Biochemist: The target is a vWA domain-containing protein from Gammaproteobacteria, and the binder is a 63-residue minibinder. The sequence shown for the target may be only one domain of it.
Target: MSHEAQISRTSPTAFLFLVDQSGSMMDKMSSGRTKAEFVSDVLNKTLMDLITRCSKSEGIRDYFDIGVLGYGHQGVTNGFGSTLGSQVMNPISLLEQNPLRVEDRKRKMDDGAGGILEVAVKFPMWFEPTANGGTPMRAALTKAAEVLAEWCDAHPDSYPPTILHVTDGESNDGDPEEIANHLSQIGTNDGPVLIYNLHVSALSNSPIIRGGPTCLNN
Starting binder: EKTEEEIKKEERKELAEIVKELEGEEAAKKVKKMKSSPVLILYLIGKNFLDDGKLPLYIYKNN

Predicted complex (target, then binder):
């Protein structure tokens, strides 16, 4: 049986984000934000949501190790900076302690009468929007394989890591599918690494899921 | 005419159906119970894509 290990503070799992930072990510969306800015906002909000789910009265429970790798003109880079940037994978409690900054933003809410109310919210930033250069997708997946092989060796009985690959394009440095297939052979005793691709497009107003068989039993 | 909150609720329901198609009904149910699985992270990131910009998002699993 795979993908059944209980996630705990002594046996965490890992989420590794691979984020496309190529030049096409400077393209504007209908909102006026670039794709890079939109993805950064979504990622930071997702990290905040994860932290909230780990928050208990006694502090943050370290259920997850989190990493972000960007890829663009400088090749593959750590998406975290400052204290978090000394390693790729960081426990979620360290993320909670070390945002790059906290921005004041507005969130629109329904006022219950058909109107719109804007509410001030705090928005922590861990990952900056960046878009420049080519799309070295194969190199990014190769780095992810190296990072997660080491992680799995250190966590042999943990729930296997999940890669979330956010991109708007195709590779310019070879066939990333071959590396993705080999990466799914890395794992813990509870099974192989999972890979999900999140393709960002400005061409449709609705999400479309393209499901295929996985290396996992579904 | 639907309110913005009603539209967001419908989009989250649609996302849950997408997760159900990818991972099955039991996985989709676990998202609501804070189970630490890939379904949780897919739900959170997908919800945030839908809530923040209605950008078309294609999610697929590699072999």
């Amino acid at each position: 049986m795979s993908h059944e290990a209980q996630i705990s503070r002594t046996s965490p799992t890992a989420f590794l984000f691979l984020v496309d930072q190529s030049g096409s990510m400077m393209d504007k969306m209908s909102s006026g934000r670039t794709k890079a800015e939109f993805v950064s906002d979504v990622l930071n909000k997702t990290l905040m949501d994860l932290i909230t789910r780990c928050s208990k009265s006694e502090g943050i429970r370290d259920y997850f190790d989190i990493g972000v790798l960007g890829y663009g003109h400088q090749g593959v880079t750590n998406g975290f900076g400052s204290t978090l940037g000394s390693q790729v994978m960081n426990p979620i409690s360290l993320l909670e302690q070390n945002p790059l900054r906290v921005e004041d933003r507005k969130r629109k809410m329904d006022d219950g009468a058909g109107g719109i109310l804007e509410v001030a919210v705090k928005f922590p930033m861990w990952f900056e929007p960046t878009a420049n250069g080519g799309t070295p997708m194969r190199a990014a997946l190769t780095k992810a394989a190296e990072v997660l092989a080491e992680w799995c060796d250190a966590h042999p009985d943990s729930y296997p890591p999940t890669i979330l690959h956010v991109t708007d394009g195709e590779s310019n440095d070879g066939d990333p599918e071959e590396i993705a297939n080999h990466l799914s052979q890395i794992g813990t005793n509870d099974g192989p690494v999972l890979i999900y691709n999140l393709h960002v497009s400005a061409l449709s107003n609705s999400p479309i899921i393209r499901g295929g068989p996985t290396c996992l039993n579904n | 005419e639907k309110t913005e909150e009603e539209i967001k609720k419908e989009e989250r329901k649609e996302l849950a159906e997408i997760v159900k198609e990818l991972e099955g009904e039991e996985a989709a149910k676990k998202v609501k119970k804070m189970k630490s699985s890939p379904v949780l992270i897919l739900y959170l990131i997908g919800k945030n894509f839908l809530d923040d910009g209605k950008l078309p998002l294609y999610i697929y699993k590699n072999n």
What does the site look like?

Structural biologist: It has a greasy centre, with the target's F15, F17, L164 and L198 on strands and F38 and V42 on a helix. That helix also carries polar and charged residues: K45, T46, D49 and R53. Beside them, the target strand from I195 to V200 offers its backbone for pairing. The binder's helix 3 covers the centre, and its strand 1 lines up with the target strand. Structures and effects alike are computed by a prediction model, and no experiment has confirmed them.

Biochemist: The first candidate is N48→I. N48 sits on the binder's helix 3, touching the target's K45 and hydrogen bonding to T46 and D49. Does the mutation improve affinity?

Structural biologist: No, the predicted affinity drops, so the parent sequence keeps N48. The model doesn't place I48 with confidence, so its new contacts can't be read. A likely reason is that isoleucine's side chain cannot hydrogen bond to T46 or D49.

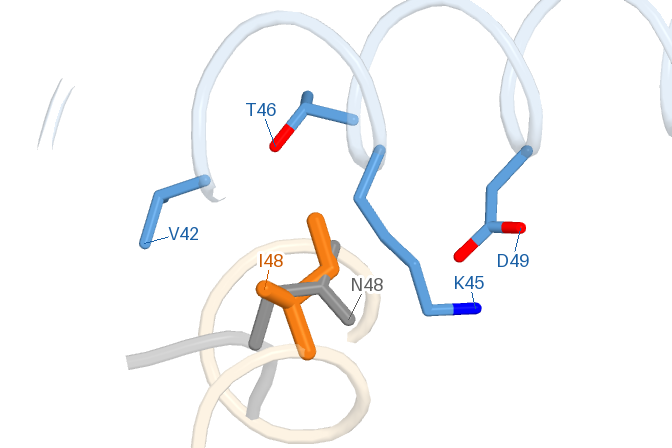
Close-up of N48→I near the target's V42, K45, T46 and D49, with the old side chain in gray, the new one in orange and the target's residues in blue. The close-ups each come from a single predicted structure, whose polar contacts are dashed; only those that persist from model to model count as bonds in the text.

Biochemist: Next, P38→D on helix 3 with N62→L in the loop after strand 1. P38 touches the target's Y159, L194 and Y196; N62 touches A180 and I195 and hydrogen bonds to N197. Is this a better binder than the parent sequence?

Structural biologist: Yes, it is the better binder by prediction, and both mutations are carried forward. D38 now hydrogen bonds to Y159. L62 keeps its backbone pairing with I195 and rests against I195 and N197, where a greasy side chain plausibly suits the isoleucine. The whole pose shifts, though, so the gain can't be assigned to either mutation.

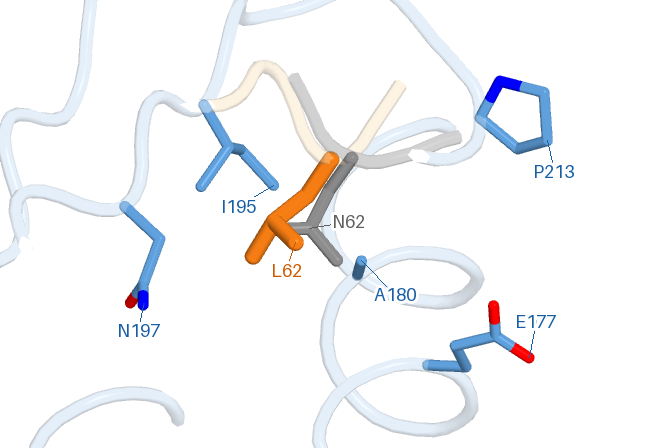
Close-up of N62→L near the target's E177, A180, I195, N197 and P213.

Biochemist: Now I45→R and F49→H, both on helix 3. I45 lies against the target's L164 and L198, and F49 against F38, V42 and V200. Does the pair reduce the hold on the target?

Structural biologist: Yes, the modelled hold is greatly reduced, and the parent sequence stands. Neither new side chain is placed with confidence. The probable problem is polarity: arginine brings charge, and histidine is more polar than phenylalanine, in a greasy part of the site. The two effects aren't separated.

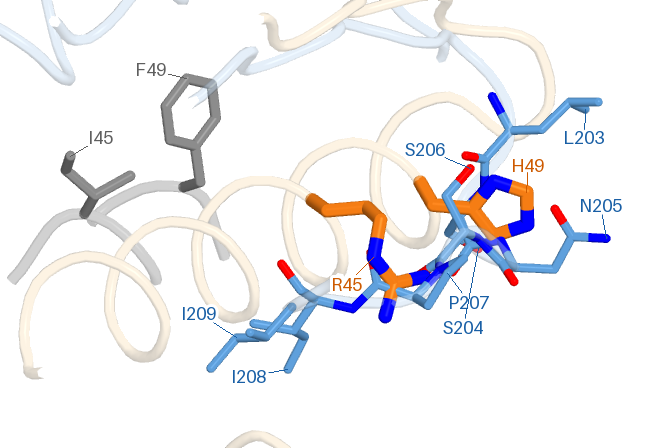
Close-up of I45→R and F49→H, laid onto the earlier design's pose, with the target's L203 to I209 drawn.

Biochemist: The next candidate trims helix 3 with I41→A and N48→A. I41 touches the target's F15 and L164. Is it a downgrade?

Structural biologist: Yes, a predicted downgrade, so both original residues stay. A41 still reaches F15 but loses L164. A48 touches V42 and K45 but gives up the hydrogen bonds to T46 and D49. Alanine is probably too small at 41 and lacks the polar group at 48, though the pair doesn't show which loss matters more.

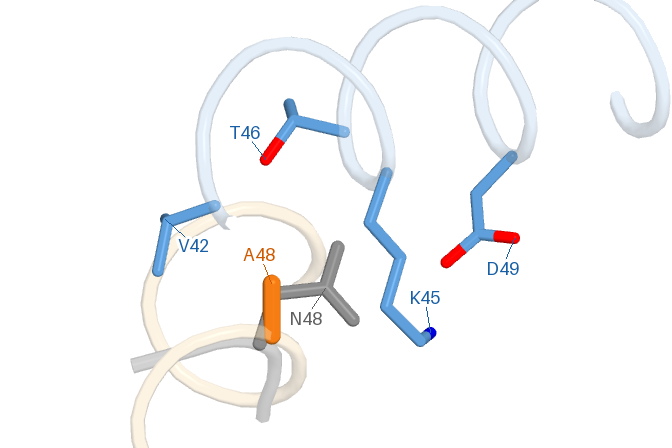
Close-up of N48→A near the target's V42, K45, T46 and D49.

Biochemist: Then a triple: K30→V on helix 2, F49→Y on helix 3 and Y58→V on strand 1. K30 touches the target's N217, while Y58 pairs with H199 through its backbone and covers H199, P207 and R210. Does affinity improve?

Structural biologist: No, the computed affinity drops, and the parent sequence is unchanged. V30 makes only slight contact with R210. Y49 keeps F38 but loses V42 and V200. V58 keeps the backbone pairing but none of the side-chain contacts, plausibly because valine is much smaller than tyrosine. No single mutation can be blamed.

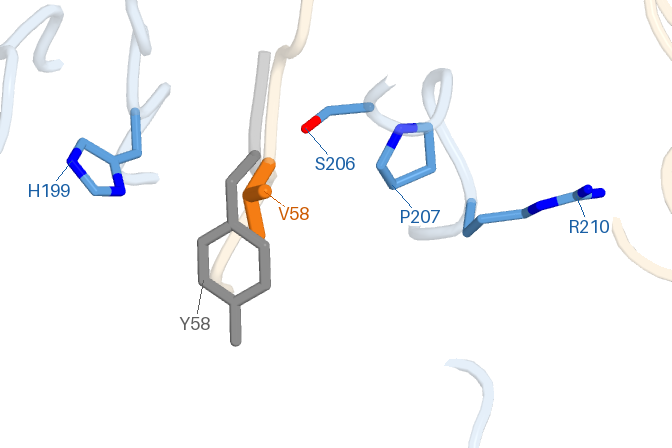
Close-up of Y58→V near the target's H199, S206, P207 and R210.

Biochemist: I18→P on helix 1 comes with N63→D at the binder's C-terminus. I18 has no steady contact with the target, but N63 hydrogen bonds to S184 and to the backbone of V193 and I195. Is this the better binder?

Structural biologist: No, it is predicted to be a much poorer one, so I18 and N63 remain. Neither replacement is confidently placed. Proline fits badly inside a helix, which may disturb the binder itself, but the share owed to D63 is unknown.

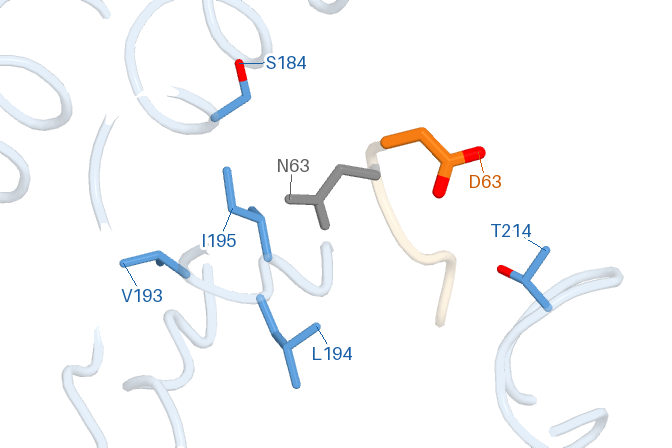
Close-up of N63→D near the target's S184, V193, L194, I195 and T214.

Biochemist: What about L44→V on helix 3 with L62→I in the loop? L44 touches the target's D49 and L50. Does this weaken the hold?

Structural biologist: No, the expected hold is essentially unaffected, and the parent sequence keeps both leucines. V44 shifts to T46. I62 keeps its backbone pairing with I195 and reaches more residues, including P176, I179 and A180, while N63 loses its hydrogen bond to S184. These gains and losses may roughly cancel.

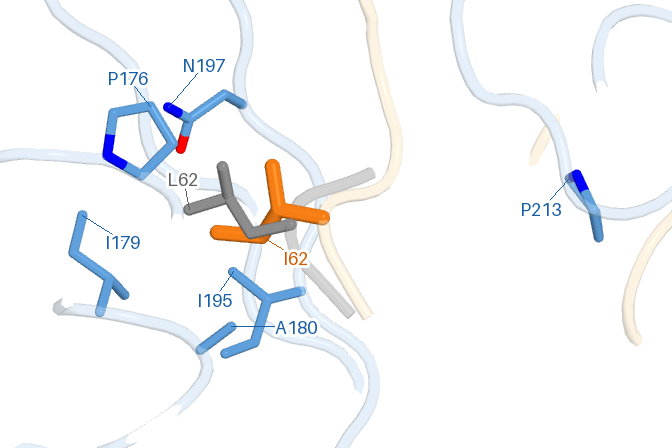
Close-up of L62→I near the target's P176, I179, A180, I195, N197 and P213.

Biochemist: Back to helix 3 with N48→Q alone, a longer side chain with the same amide group. Should it count as a downgrade?

Structural biologist: No, it is essentially a lateral move by prediction, and N48 stays for now. Q48 hydrogen bonds to T46 and to the backbone of V42, and touches V42 and K45, but it loses D49. Keeping the amide probably preserves the polar character of this spot.

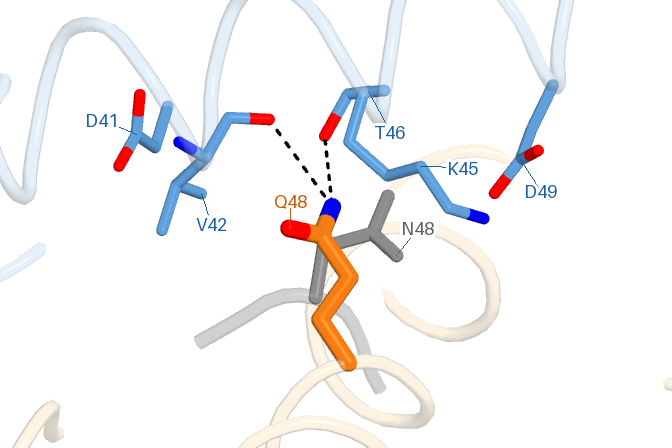
Close-up of N48→Q near the target's D41, V42, K45, T46 and D49.

Biochemist: L55→A lies in the loop before strand 1, where L55 has no steady contact with the target. Does affinity improve?

Structural biologist: Yes, the predicted affinity improves, and A55 joins the parent sequence. A55 touches the target's F38, and the binder's E1 now reaches K56 and S57. Against that, K35 loses its salt bridge with the target's E4, and D38 its hydrogen bond to Y159. The contacts don't clearly explain the gain.

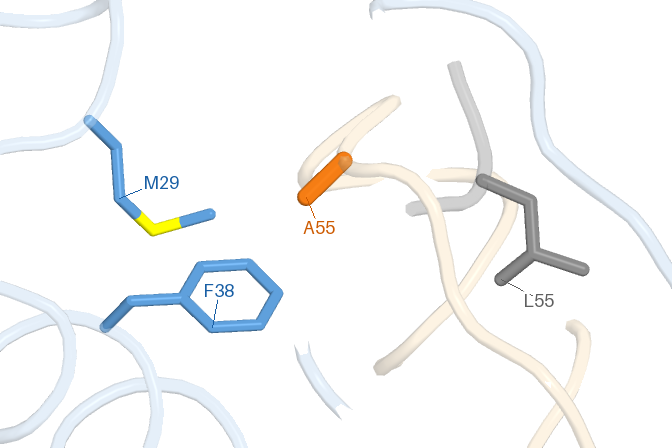
Close-up of L55→A near the target's M29 and F38, with the old binder laid onto the new pose.

Biochemist: With A55 in place, N48→Q returns alongside K35→S, in the loop before helix 3. K35 only grazes the target's S2 and H3. Is this a better binder than the parent sequence?

Structural biologist: Yes, it is modelled as the better binder, and S35 and Q48 are both kept. S35 makes only a glancing contact with Y159. Q48 again bonds to T46 and the backbone of V42, and L44 now touches T46 and D49. Q48 alone was neutral in an earlier parent sequence, so S35 or the changed background may contribute; the contacts don't settle it.

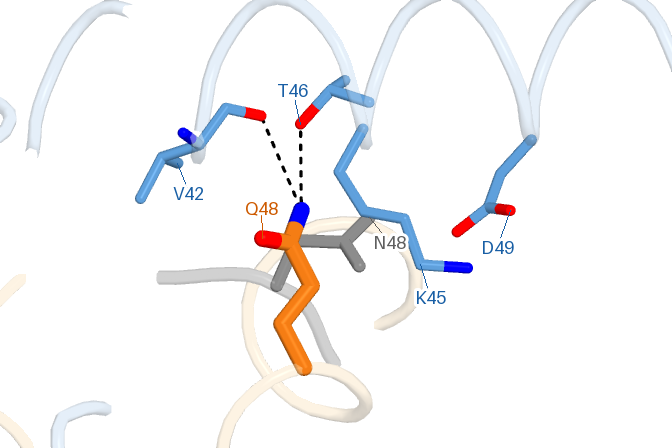
Close-up of N48→Q near the target's V42, K45, T46 and D49.

Biochemist: Next are I7→K on helix 1 and K54→E and P56→K in the loop before strand 1. I7 touches the target's R53, K54 touches N205 and S206, and P56 touches M29 and F38 while pairing with S201. Does the hold suffer?

Structural biologist: Yes, the predicted hold is far weaker, and all three are dropped. E54 gains a salt bridge with R33 and hydrogen bonds to S31, yet the set still loses. K56 keeps the S201 pairing but leaves M29 and F38. K7 barely meets R53, and two positive charges there would be expected to repel.

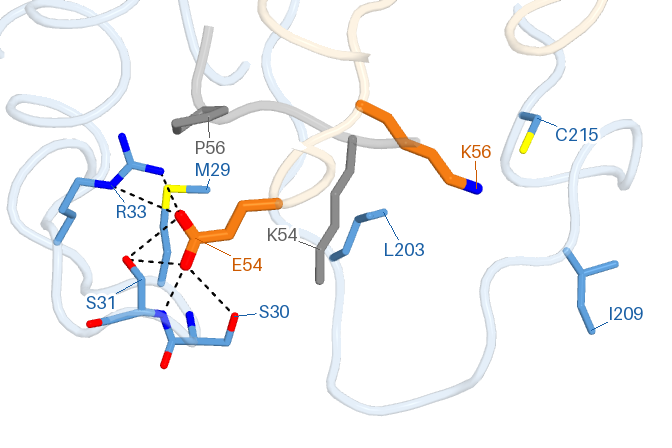
Close-up of K54→E and P56→K near the target's M29, S30, S31, R33, L203, I209 and C215, with the old binder laid onto the new pose.

Biochemist: L44→F on helix 3 puts an aromatic ring where leucine touches the target's T46 and D49. Is it a downgrade?

Structural biologist: Yes, a predicted downgrade, so L44 stays. F44 touches D49, L50 and R53 but loses T46, and the neighbouring K47 loses its salt bridge with D49. The bulkier ring may cost more nearby than it gains.

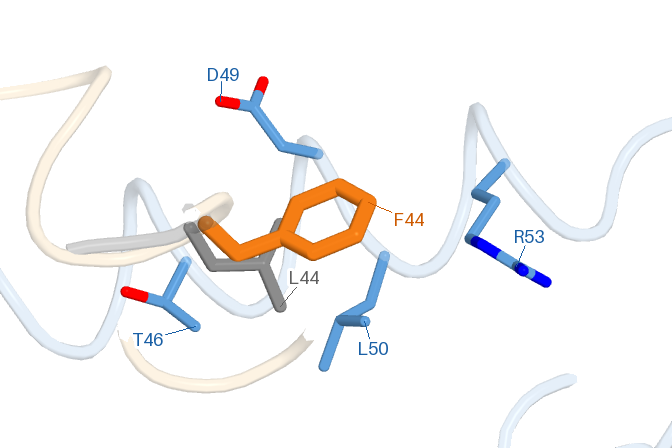
Close-up of L44→F near the target's T46, D49, L50 and R53.

Biochemist: The same L44→F can be paired with I7→K. Does affinity improve?

Structural biologist: No, the computed affinity drops a long way, and the parent sequence holds. F44 makes the same contacts as before, while K7 sits near the target's R53 and K56, both positively charged. As F44 alone falls less far, K7 probably adds harm through like-charge repulsion.

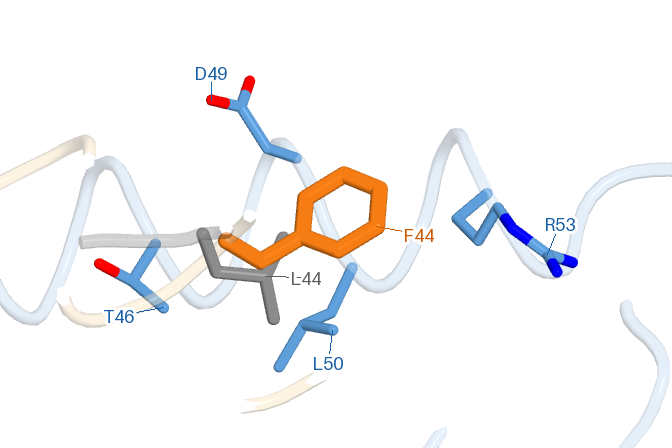
Close-up of L44→F near the target's T46, D49, L50 and R53.

Biochemist: On strand 1, Y60→L replaces a tyrosine that pairs with the target's N197 through its backbone, hydrogen bonds to it through its side chain and touches G212. Is the result a better binder?

Structural biologist: No, it is predicted to be poorer, and Y60 is retained. L60 keeps only the backbone pairing. Leucine can't replace the side-chain hydrogen bond, which probably matters, though the pose also shifts and the binder's E1 and K2 lose contacts with K56 and S57.

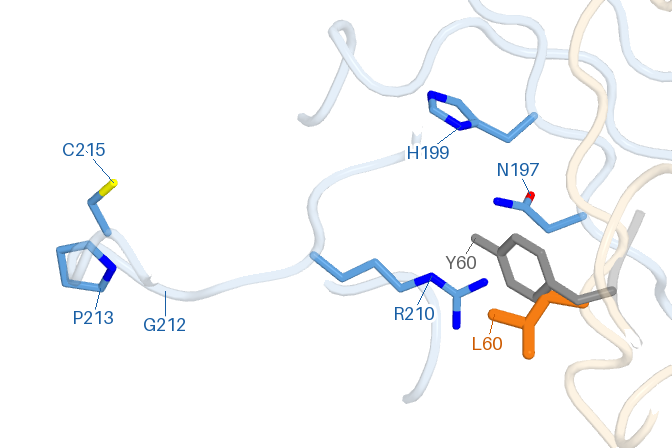
Close-up of Y60→L near the target's N197, H199, R210, G212, P213 and C215.

Biochemist: Another triple joins L44→F with K54→E and P56→K. Does it reduce the hold?

Structural biologist: Yes, the modelled hold is heavily reduced, and none of the three is kept. E54 again bridges to the target's R33, and K56 pairs with S201 and L203 but leaves M29 and F38. The fall is larger than with F44 alone, so the loop pair seems to add harm. Losing proline's greasy contacts may contribute, but E54 and K56 aren't separated.

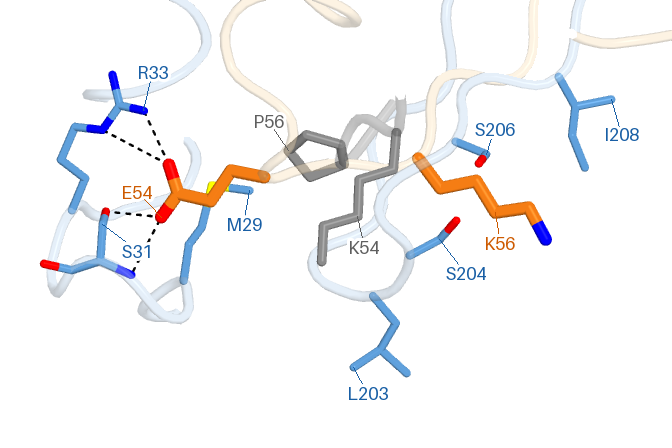
Close-up of K54→E and P56→K near the target's M29, S31, R33, L203, S204, S206 and I208.

Biochemist: Now E11→W on helix 1, A55→L in the loop and L57→M on strand 1. E11 has a salt bridge with the target's R53, A55 pairs with N205 and touches I208, and L57 touches F38. Is this a downgrade?

Structural biologist: No, a predicted upgrade, and all three enter the parent sequence. W11 only grazes R53, and L55 lightly meets S206 to I209. M57 settles against L198 and V200, a greasy match that may help. The pose shifts and L44 gains F15 and R53, so the credit can't be divided.

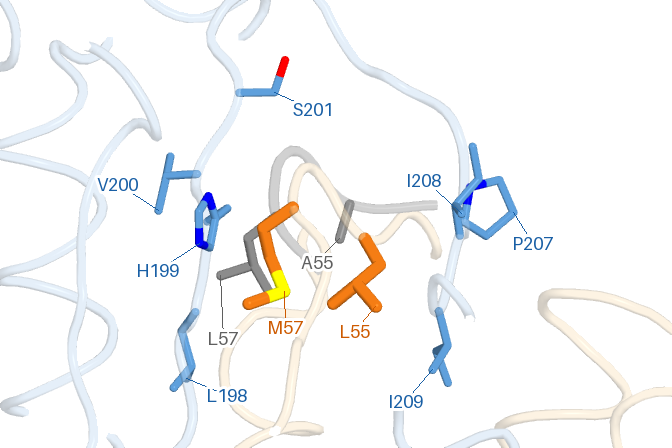
Close-up of A55→L and L57→M near the target's L198 to S201 and P207 to I209.

Biochemist: From there, I7→K and K54→E are combined with M57→L. I7 and K54 now have no steady contact with the target. Does affinity improve?

Structural biologist: No, the predicted affinity drops far, and the parent sequence stays as it was. K7 again lies near the positive K56. E54 regains its salt bridge with R33 and its bonds to S31, without rescuing the set. L57 keeps L198 but loses V200. Like-charge repulsion at K7 is a plausible part of the cause.

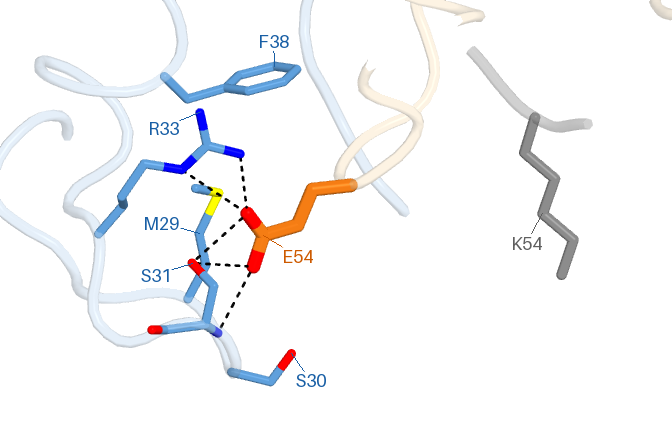
Close-up of K54→E near the target's M29, S30, S31, R33 and F38, with the old binder laid onto the new pose.

Biochemist: Which sequence is best overall?

Structural biologist: The one carrying W11, S35, D38, Q48, M57 and L62, with leucine back at 55. It is predicted to be far better than the start, with a confidently modelled interface.
Final binder: EKTEEEIKKEWRKELAEIVKELEGEEAAKKVKKMSSSDVLILYLIGKQFLDDGKLPMYIYKLN

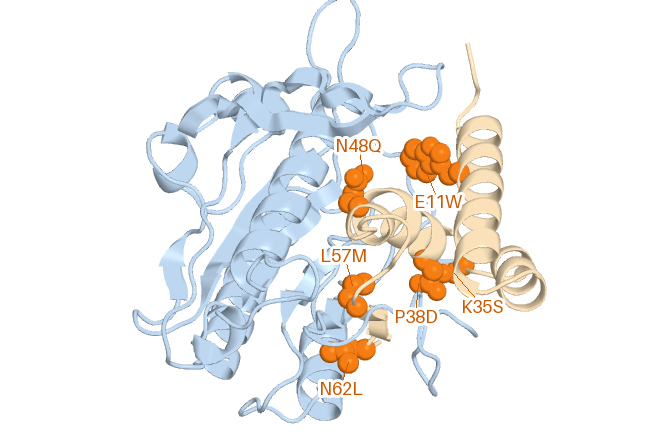
The whole final complex, with the target in pale blue, the binder in pale orange and the side chains that differ from the start as orange spheres.

Biochemist: What, then, does this target want from a binder?

Structural biologist: The predictions favor a greasy face on helix 3. I41, I45 and F49 meet the target's F15, F17, L164, F38 and V42, and the sets that shrink them or make them more polar all lose. Position 44 suits leucine: phenylalanine alone is worse, and valine is neutral alongside I62. Position 48 wants an amide, asparagine or glutamine, near K45, T46 and D49; isoleucine alone loses, and alanine loses in a pair.

On strand 1, Y60 should stay, and probably Y58 too, though valine there was tested only in a triple. Methionine at 57 and leucine at 62 sit in the best design, as does D38, which now hydrogen bonds to the target's Y196. Their separate shares are unknown. N63 is best left alone, since its one replacement came with a proline in helix 1.

The clearest thing to avoid is lysine at position 7, close to the target's R53 and K56. Glutamate at 54 is a caution: it forms a salt bridge with R33, yet every set containing it falls far, and it was never tried alone. A new contact, even a charged pair, doesn't guarantee a better predicted binder.